A binder for the ribosomal silencing factor RsfS faces a mixed chemical problem. The site combines aromatic and aliphatic side chains, which favor burial, with carboxylates and exposed backbone groups, which need polar partners once water is displaced. The structures and binding outcomes described here are all computed predictions, not measurements.

The target sequence is: MTTTPDTLTPADVARLAVDLAADKLASDIVMLDLRELTVFADYFVVMTADSVRQIEALEEDLSDAMEEAGVARHHREGTPASGWVLLDFADVIVHIFGPEEREFFGLERLWSRAPQVVRIL

The starting binder, a helical miniprotein of 87 residues, is: MVYELPAVIALLFLLTKAARKIVREGGTREDFLRILDVEIKFSEGWAREFFKEIKEMAEAIDQKEFLTFGDELNALKERVMEIVRSQ

The two are predicted to dock like this:
């Protein structure tokens, strides 16, 4: 008897991204709960990578891990060289920033009312 | 809006995604305007003015033009990204 893959909830998807980012040594990892604040997504996962190479690796590893978990990646924006990459997993949006770019974008300030469900320094 | 320009890039991505999703699902320009009304209600300062400007753009087009409005928002995002890179 064959089984279908389990479907992860948006919270599970966001936590998978958090866990992988931590395992891959991204810093200042934050999971923001947007469900009460906007219609655009349920969660943001925001993280800092120290180099273009680390951003590249995180993007690749996150995409691979999500594919293995049966989570479709809908869209991708930015580039590692620009210091910002966005990975769109539908109800979960992952942001990988260089340190300076994280301050420039100010996403956490924009959604400062969002609960920070998870924070890993 | 002079400061927070990089955050505008993220907002334009989200608006592009929303506009394209509405079209893909057979929705209308009015559905998009309702999303903007919600965002305007819950935002403040520069973000609120930004959403109002996007709303004016969406009000200035008809449903046929809305079918490609997501592409226009994405083009605007690309122009903003170029401005930020040049600073």
């Amino acid at each position: 008897m064959t089984t279908t893959p389990d479907t992860l909830t948006p919270a599970d998807v966001a936590r998978l991204a958090v866990d992988l980012a931590a395992d891959k040594l991204a810093s200042d990892i934050v999971m923001l709960d947007l469900r009460e604040l906007t219609v655009f997504a349920d969660y943001f996962v925001v993280m800092t990578a120290d180099s273009v190479r680390q951003i590249e690796a995180l993007e690749e590893d996150l995409s691979d891990a999500m594919e293995e978990a049966g989570v479709a990646r809908h869209h991708r924006e930015g580039t590692p060289a620009s210091g910002w990459v966005l990975l769109d997993f539908a109800d979960v949006i992952v942001h990988i920033f260089g340190p300076e770019e994280r301050e420039f974008f100010g996403l956490e300030r924009l959604w400062s009312r969002a609960p920070q469900v998870v924070r890993i320094l | 809006m002079v400061y927070e320009l990089p955050a505008v890039i993220a907002l334009l991505f989200l608006l592009t995604k929303a506009a394209r999703k509405i079209v893909r699902e057979g929705g209308t320009r009015e559905d998009f305007l309702r999303i903007l009304d919600v965002e305007i209600k819950f935002s403040e300062g520069w973000a609120r003015e930004f959403f109002k400007e996007i709303k004016e753009m969406a009000e200035a087009i008809d449903q046929k033009e809305f079918l490609t409005f997501g592409d226009e928002l994405n083009a605007l995002k690309e122009r903003v990204m170029e401005i930020v890179r040049s600073q």

Helix 1 of the binder supplies most of the starting interface, running from the target's helical Phe104 and Phe105, across strands bearing Trp84 and Asp88, to the loop residue Phe40. Helix 2 also meets that loop, and helix 4 lies beside target Glu77. Each step is compared with the working design, the best variant up to that point.

The first step combines Leu14→Phe and Leu15→Phe in helix 1 with Glu39→Arg in helix 2, and the variant ranks worse. All three original residues rest against target Phe40, with Leu14 also reaching target Phe44 and Trp111. The variant cannot be placed reliably, so its contacts are unknown. Crowding by the new rings and the charge reversal are both plausible causes.

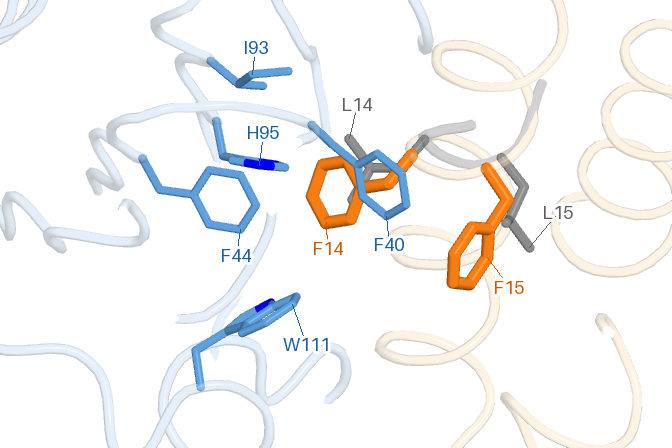
Leu14→Phe and Leu15→Phe near target Phe40, Phe44 and Trp111, with old side chains in gray, new ones in orange and target residues in blue. Throughout, dashed lines are the polar contacts of just the one model drawn; the text goes by what most predictions agree on, which may be fewer bonds.

With Phe13→Trp and Lys17→Thr, both in helix 1, predicted affinity falls. Phe13 lies across target His75, Glu77, Leu86 and Asp88, while Lys17 forms a salt bridge with Asp88 and a hydrogen bond to the backbone of target Ala90. No dependable binding mode emerges for the variant. A short, neutral threonine cannot replace the salt bridge, although the bulkier indole may share the responsibility.

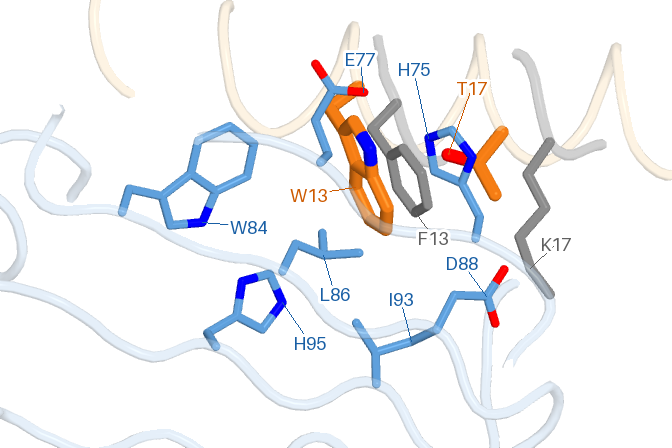
Phe13→Trp and Lys17→Thr beside target His75, Glu77, Leu86 and Asp88.

Ala7→Gln and Ile9→Arg, early in helix 1, leave the ranking about the same. Glutamine retains alanine's contact with target Phe105 and adds hydrogen bonds to the target backbone at Phe104 and Phe105. Arginine leans on target Trp84, as isoleucine does. The new bonds may only repay the cost of desolvation, and the starting sequence remains the working design.

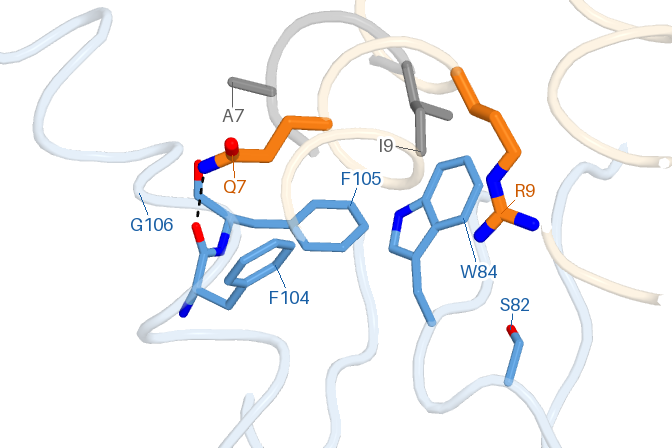
Ala7→Gln and Ile9→Arg with target Trp84, Phe104 and Phe105.

The next step pairs Phe13→Tyr with Phe42→Asn in helix 2, and predicted affinity rises. Tyrosine preserves the ring's packing against the target strands, and its hydroxyl suits the nearby carboxylate of target Asp88, to which it forms a hydrogen bond. Phe42 has no persistent partner, whereas Asn42 touches target Leu37, bonds to its backbone, and uses its own backbone to bond to target Arg113. Binder Glu39 also gains contact with target Thr38 and a hydrogen bond to the backbone of target Val39. Either mutation could account for the gain, and both are carried forward.

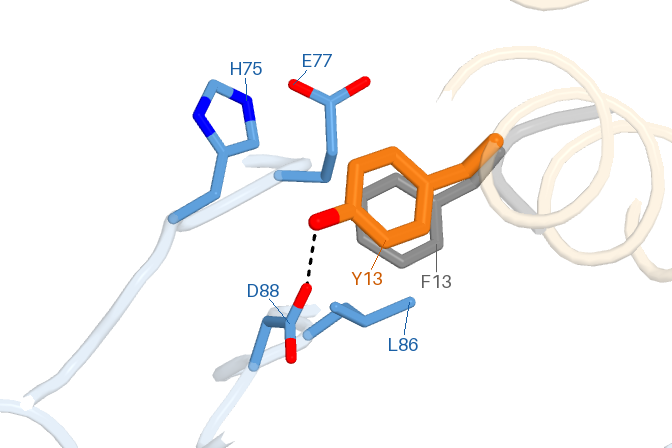
Phe13→Tyr among target His75, Glu77, Leu86 and Asp88.

Introduced into this new working design, Leu14→Tyr and Leu15→Pro rank worse. Both leucines sit against target Phe40. Tyr14 keeps that contact, reaches target Phe44 and Trp111, and hydrogen-bonds to target His95, but Pro15 only grazes Phe40. Proline lacks the amide hydrogen that a helix needs, so backbone strain and lost packing may outweigh whatever tyrosine adds.

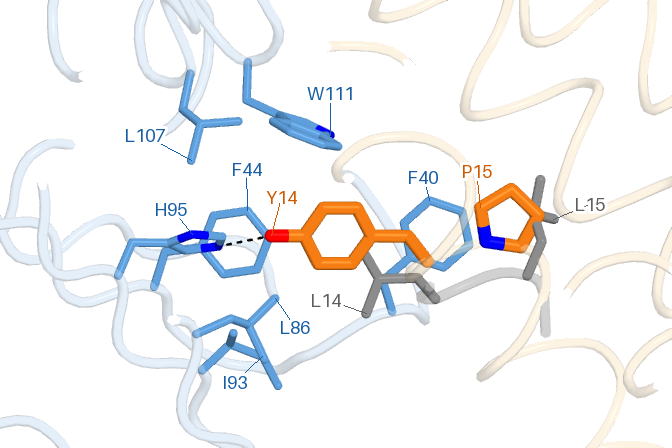
Leu14→Tyr and Leu15→Pro near target Phe40, Phe44, His95 and Trp111.

When Leu14→Lys, Leu15→Ala and Ala18→Thr are made together, predicted affinity decreases sharply. In the working design the leucines cover target Phe40, and Ala18 just brushes it. The variant's placement is too uncertain to interpret, but exchanging one leucine for a charge and the other for a methyl group probably deprives that ring of its nonpolar cover.

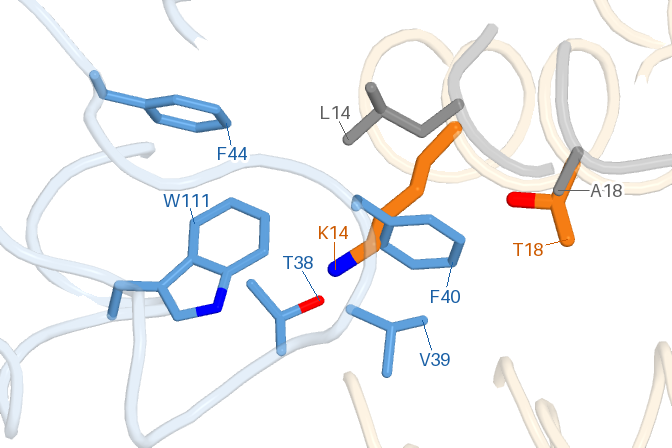
Leu14→Lys and Ala18→Thr, laid onto the earlier design's pose, with target Val39, Phe40, Phe44 and Trp111.

The single mutation Ala10→Val in helix 1 ranks far better. Alanine scarcely reaches target Trp84 and Leu107, whereas valine fits against target Phe44, His95, Phe105 and Leu107. Elsewhere, binder Glu44 gains a salt bridge with target Arg113, and binder Asn42 loses its bond to the backbone of target Leu37. The gain belongs to this mutation alone, most likely because the added methyl groups fill a largely hydrophobic hollow. Val10 joins the working design.

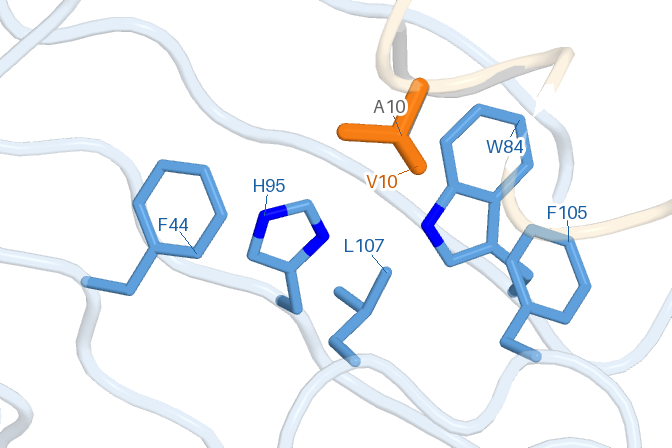
Ala10→Val surrounded by target Phe44, Trp84, His95, Phe105 and Leu107.

After Tyr13→Gln and Glu39→Trp, predicted affinity falls steeply. Tyr13 provides ring packing and the bond to target Asp88, while Glu39 lies against target Thr38 and Phe40 and hydrogen-bonds to Thr38 and the backbone of target Val39. The variant yields no trustworthy complex. Glutamine lacks the flat ring and tryptophan lacks the acceptor oxygens, so both patches may suffer.

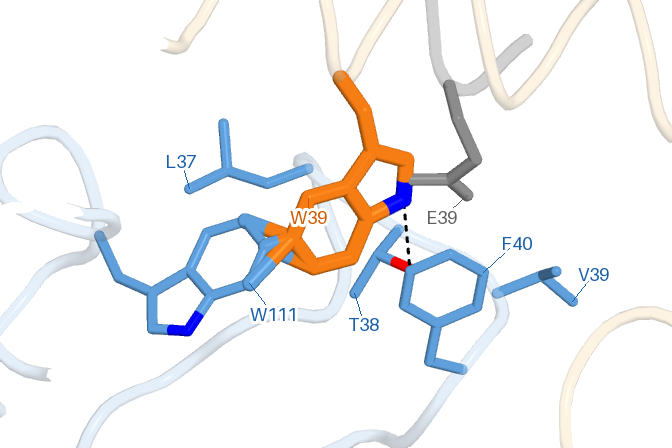
Glu39→Trp beside target Leu37, Thr38, Val39 and Phe40.

Ile9→Gln with Leu11→Ile leaves predicted affinity essentially unchanged, and neither is kept. Gln9 still rests on target Trp84, suggesting that this contact does not require a fully nonpolar side chain. Ile11 retains leucine's contact with target Leu110 but not with Trp111. Binder Asn42 regains its bond to target Leu37, while binder Val10 loses target Phe44 and the salt bridge to target Arg113 disappears.

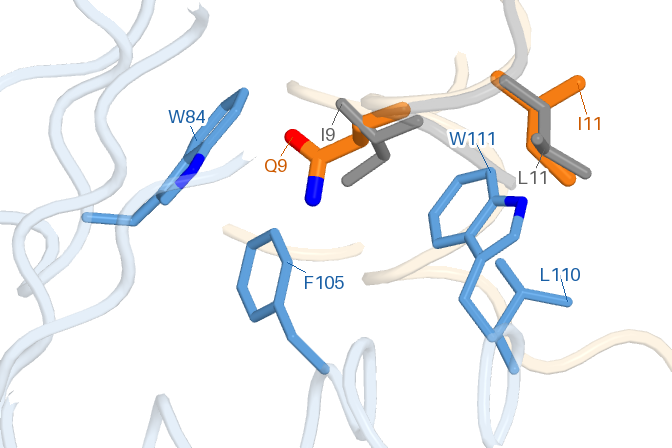
Ile9→Gln and Leu11→Ile with target Trp84, Leu110 and Trp111.

A variant carrying Leu14→Met and Leu15→Lys ranks far worse. Methionine maintains leucine's contact with target Phe40 and adds Phe44, but Lys15 leaves Phe40 and finds no stable partner. Binder Glu39 also loses its packing on that loop and its bond to the backbone of target Val39. New contacts, including those of binder Lys21 and Ile22 with Phe40, do not compensate, perhaps because the loop is now less well seated.

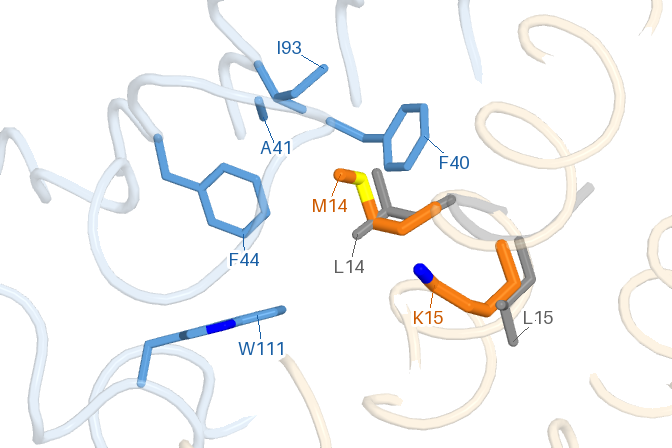
Leu14→Met and Leu15→Lys near target Phe40, Phe44 and Trp111.

The combination of Ile9→Trp, Leu11→Val and Glu39→Arg brings a large decrease in predicted affinity. The original residues engage target Trp84, the Leu110 and Trp111 pair, and the Phe40 loop, respectively. Where their replacements sit cannot be established. Arg39 appears in a lower-ranked variant for a second time, consistent with a preference for glutamate, although it is not tested alone.

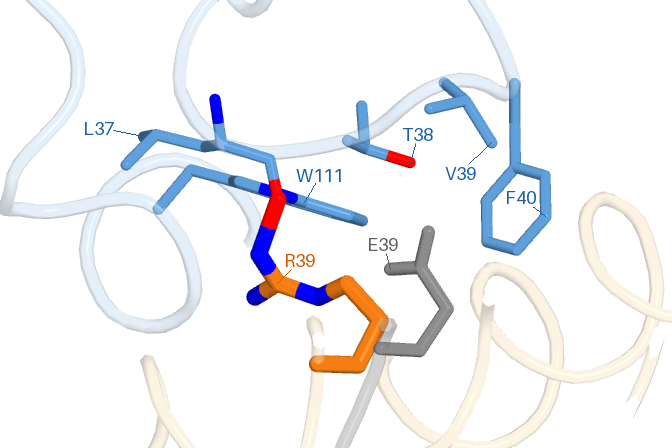
Glu39→Arg beside target Thr38, Val39, Phe40 and Trp111.

Val10→Glu, Leu11→Arg and Lys17→Met together rank far worse. Val10 occupies the hollow by target Leu107, Leu11 covers target Leu110 and Trp111, and Lys17 pairs with target Asp88. With no reliable arrangement to inspect, the likely explanation is chemical: charges are directed at nonpolar surfaces, while a charge that has a partner is removed.

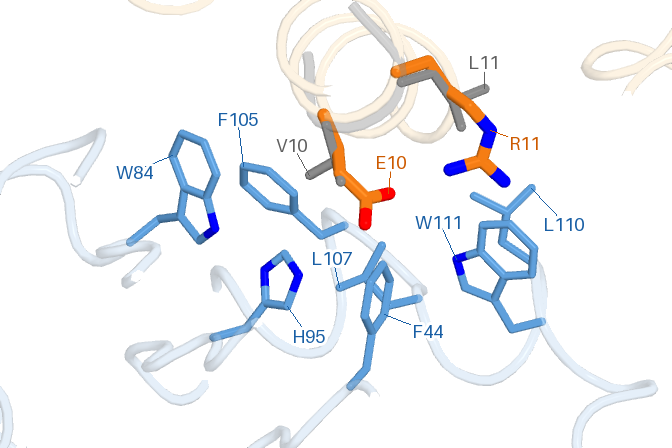
Val10→Glu and Leu11→Arg among target Phe105, Leu107, Leu110 and Trp111.

For Pro6→Ile in helix 1 and Phe51→His in helix 3, predicted affinity falls by a wide margin. Pro6 lies against target Phe104 and Phe105; isoleucine keeps Phe105 but trades Phe104 for target Trp84 and Phe97. His51 hardly meets target Phe40, against which Phe51 packs. Among other shifts, binder Val10 loses target Phe44 and binder Lys17 loses its packing on target Asp88. Either a reseated helix 1 or thinner cover for Phe40 could be responsible.

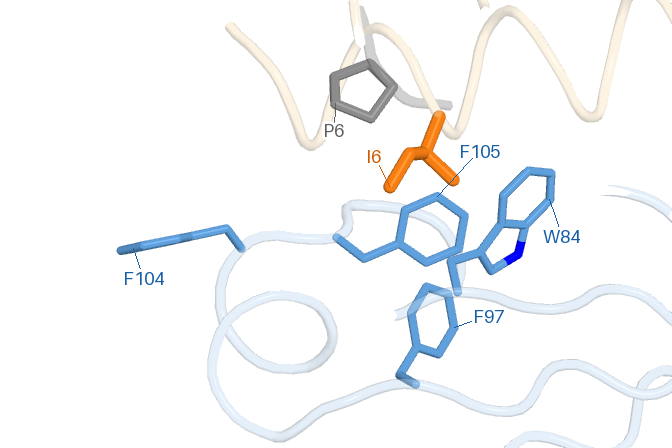
Pro6→Ile with target Trp84, Phe97, Phe104 and Phe105.

Lys17→Arg, Ala18→Leu and Glu72→Arg rank about level with the working design and are not adopted. Arg17 preserves lysine's interactions with target Asp88 and Ala90 and adds a bond to the backbone of target Phe40. Leu18 touches Phe40, as alanine now does, while binder Ile35 loses that contact. Position 72, in helix 4, makes no lasting contact as either residue.

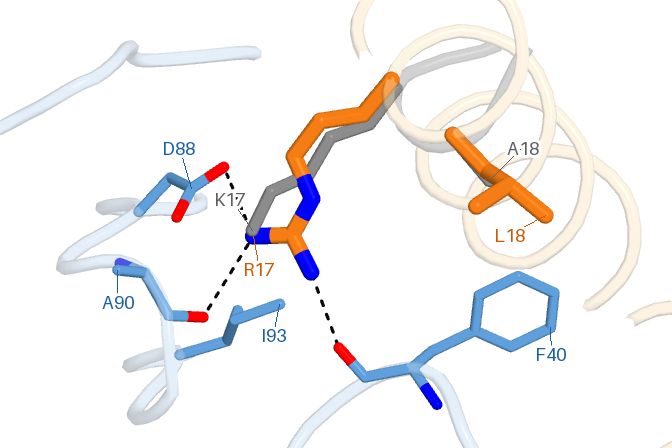
Lys17→Arg and Ala18→Leu near target Phe40, Asp88 and Ala90.

With Ile35→Val in helix 2 and Met81→Arg in helix 4, predicted affinity holds roughly steady, so the working design stands. The shorter valine keeps target Phe40 but gives up target Val39. Arg81 forms a salt bridge with target Glu77, which methionine only skims. Such pairs often contribute little when exposed to water, or the two changes may cancel.

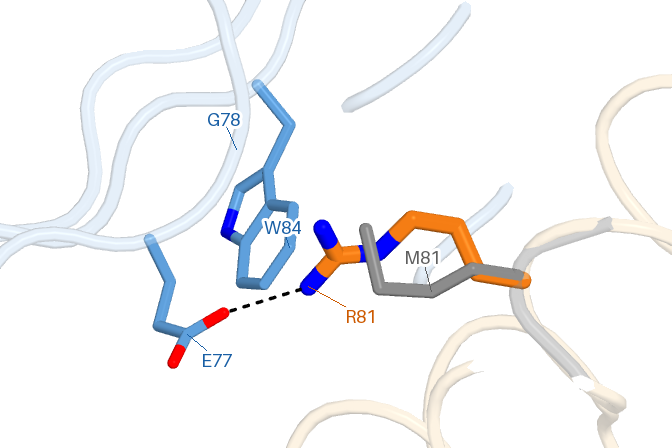
Met81→Arg beside target Glu77, Gly78 and Trp84.

A step combining Glu4→Asn, Ala18→Leu and Ile35→Gly increases predicted affinity. Glu4, in the loop before helix 1, has no regular partner, whereas Asn4 hydrogen-bonds to the backbone of target Phe104 and Phe105. Leu18 extends alanine's contact with target Phe40 to target Val39, apparently taking over from Ile35, whose glycine replacement only just reaches Val39. Binder Leu14 gains target Trp111 and binder Asn42 recovers its bond to target Leu37, while binder Val10, Glu44 and Trp46 lose contacts with target Phe44, Arg113 and Leu110, respectively. No mutation can be credited individually, and all three are kept.

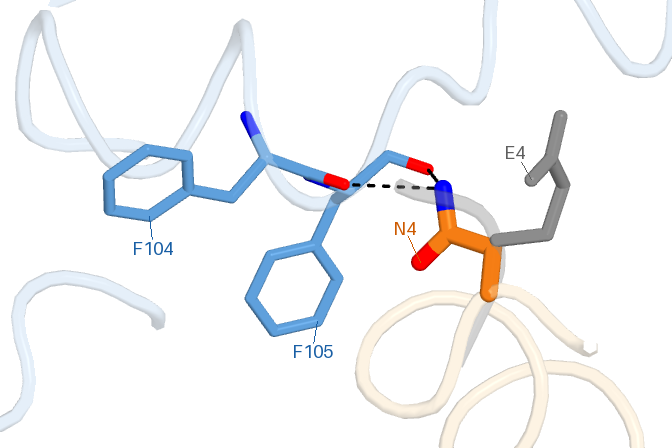
Glu4→Asn next to target Phe104 and Phe105.

The best design overall therefore carries Glu4→Asn, Ala10→Val, Phe13→Tyr, Ala18→Leu, Ile35→Gly and Phe42→Asn. It ranks far better than the start, and its interface is predicted with confidence.

Its sequence is: MVYNLPAVIVLLYLLTKLARKIVREGGTREDFLRGLDVEIKNSEGWAREFFKEIKEMAEAIDQKEFLTFGDELNALKERVMEIVRSQ

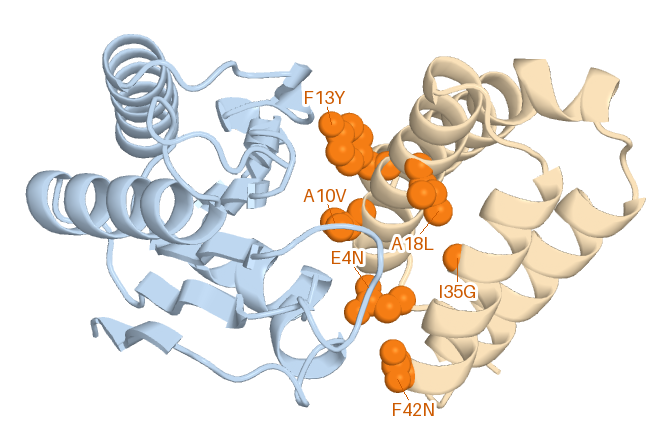
The whole final complex, with the target in pale blue, the binder in pale orange and side chains that differ from the start as orange spheres.

The predictions favor a binder that presents a nonpolar helical face bordered by matched polar groups. The clearest preference is for valine over alanine at binder position 10, facing target His95, Phe105 and Leu107. Evidence elsewhere comes from combined mutations. It supports hydrophobic cover for target Phe40 from binder Leu14, Leu15, Leu18 and Phe51, leucine or isoleucine at position 11, and proline at position 6. Target Asp88 is well served by tyrosine at binder position 13 and lysine or arginine at 17, while binder Asn4, Glu39 and Asn42 satisfy exposed target backbone. Position 9 tolerates glutamine and arginine. The predictions disfavor combinations that put charge at binder positions 10, 11, 14 or 15, insert proline in mid-helix, remove the positive charge at 17, or replace Glu39 with a bulky or basic residue. Added peripheral hydrogen bonds and salt bridges do not reliably raise predicted affinity.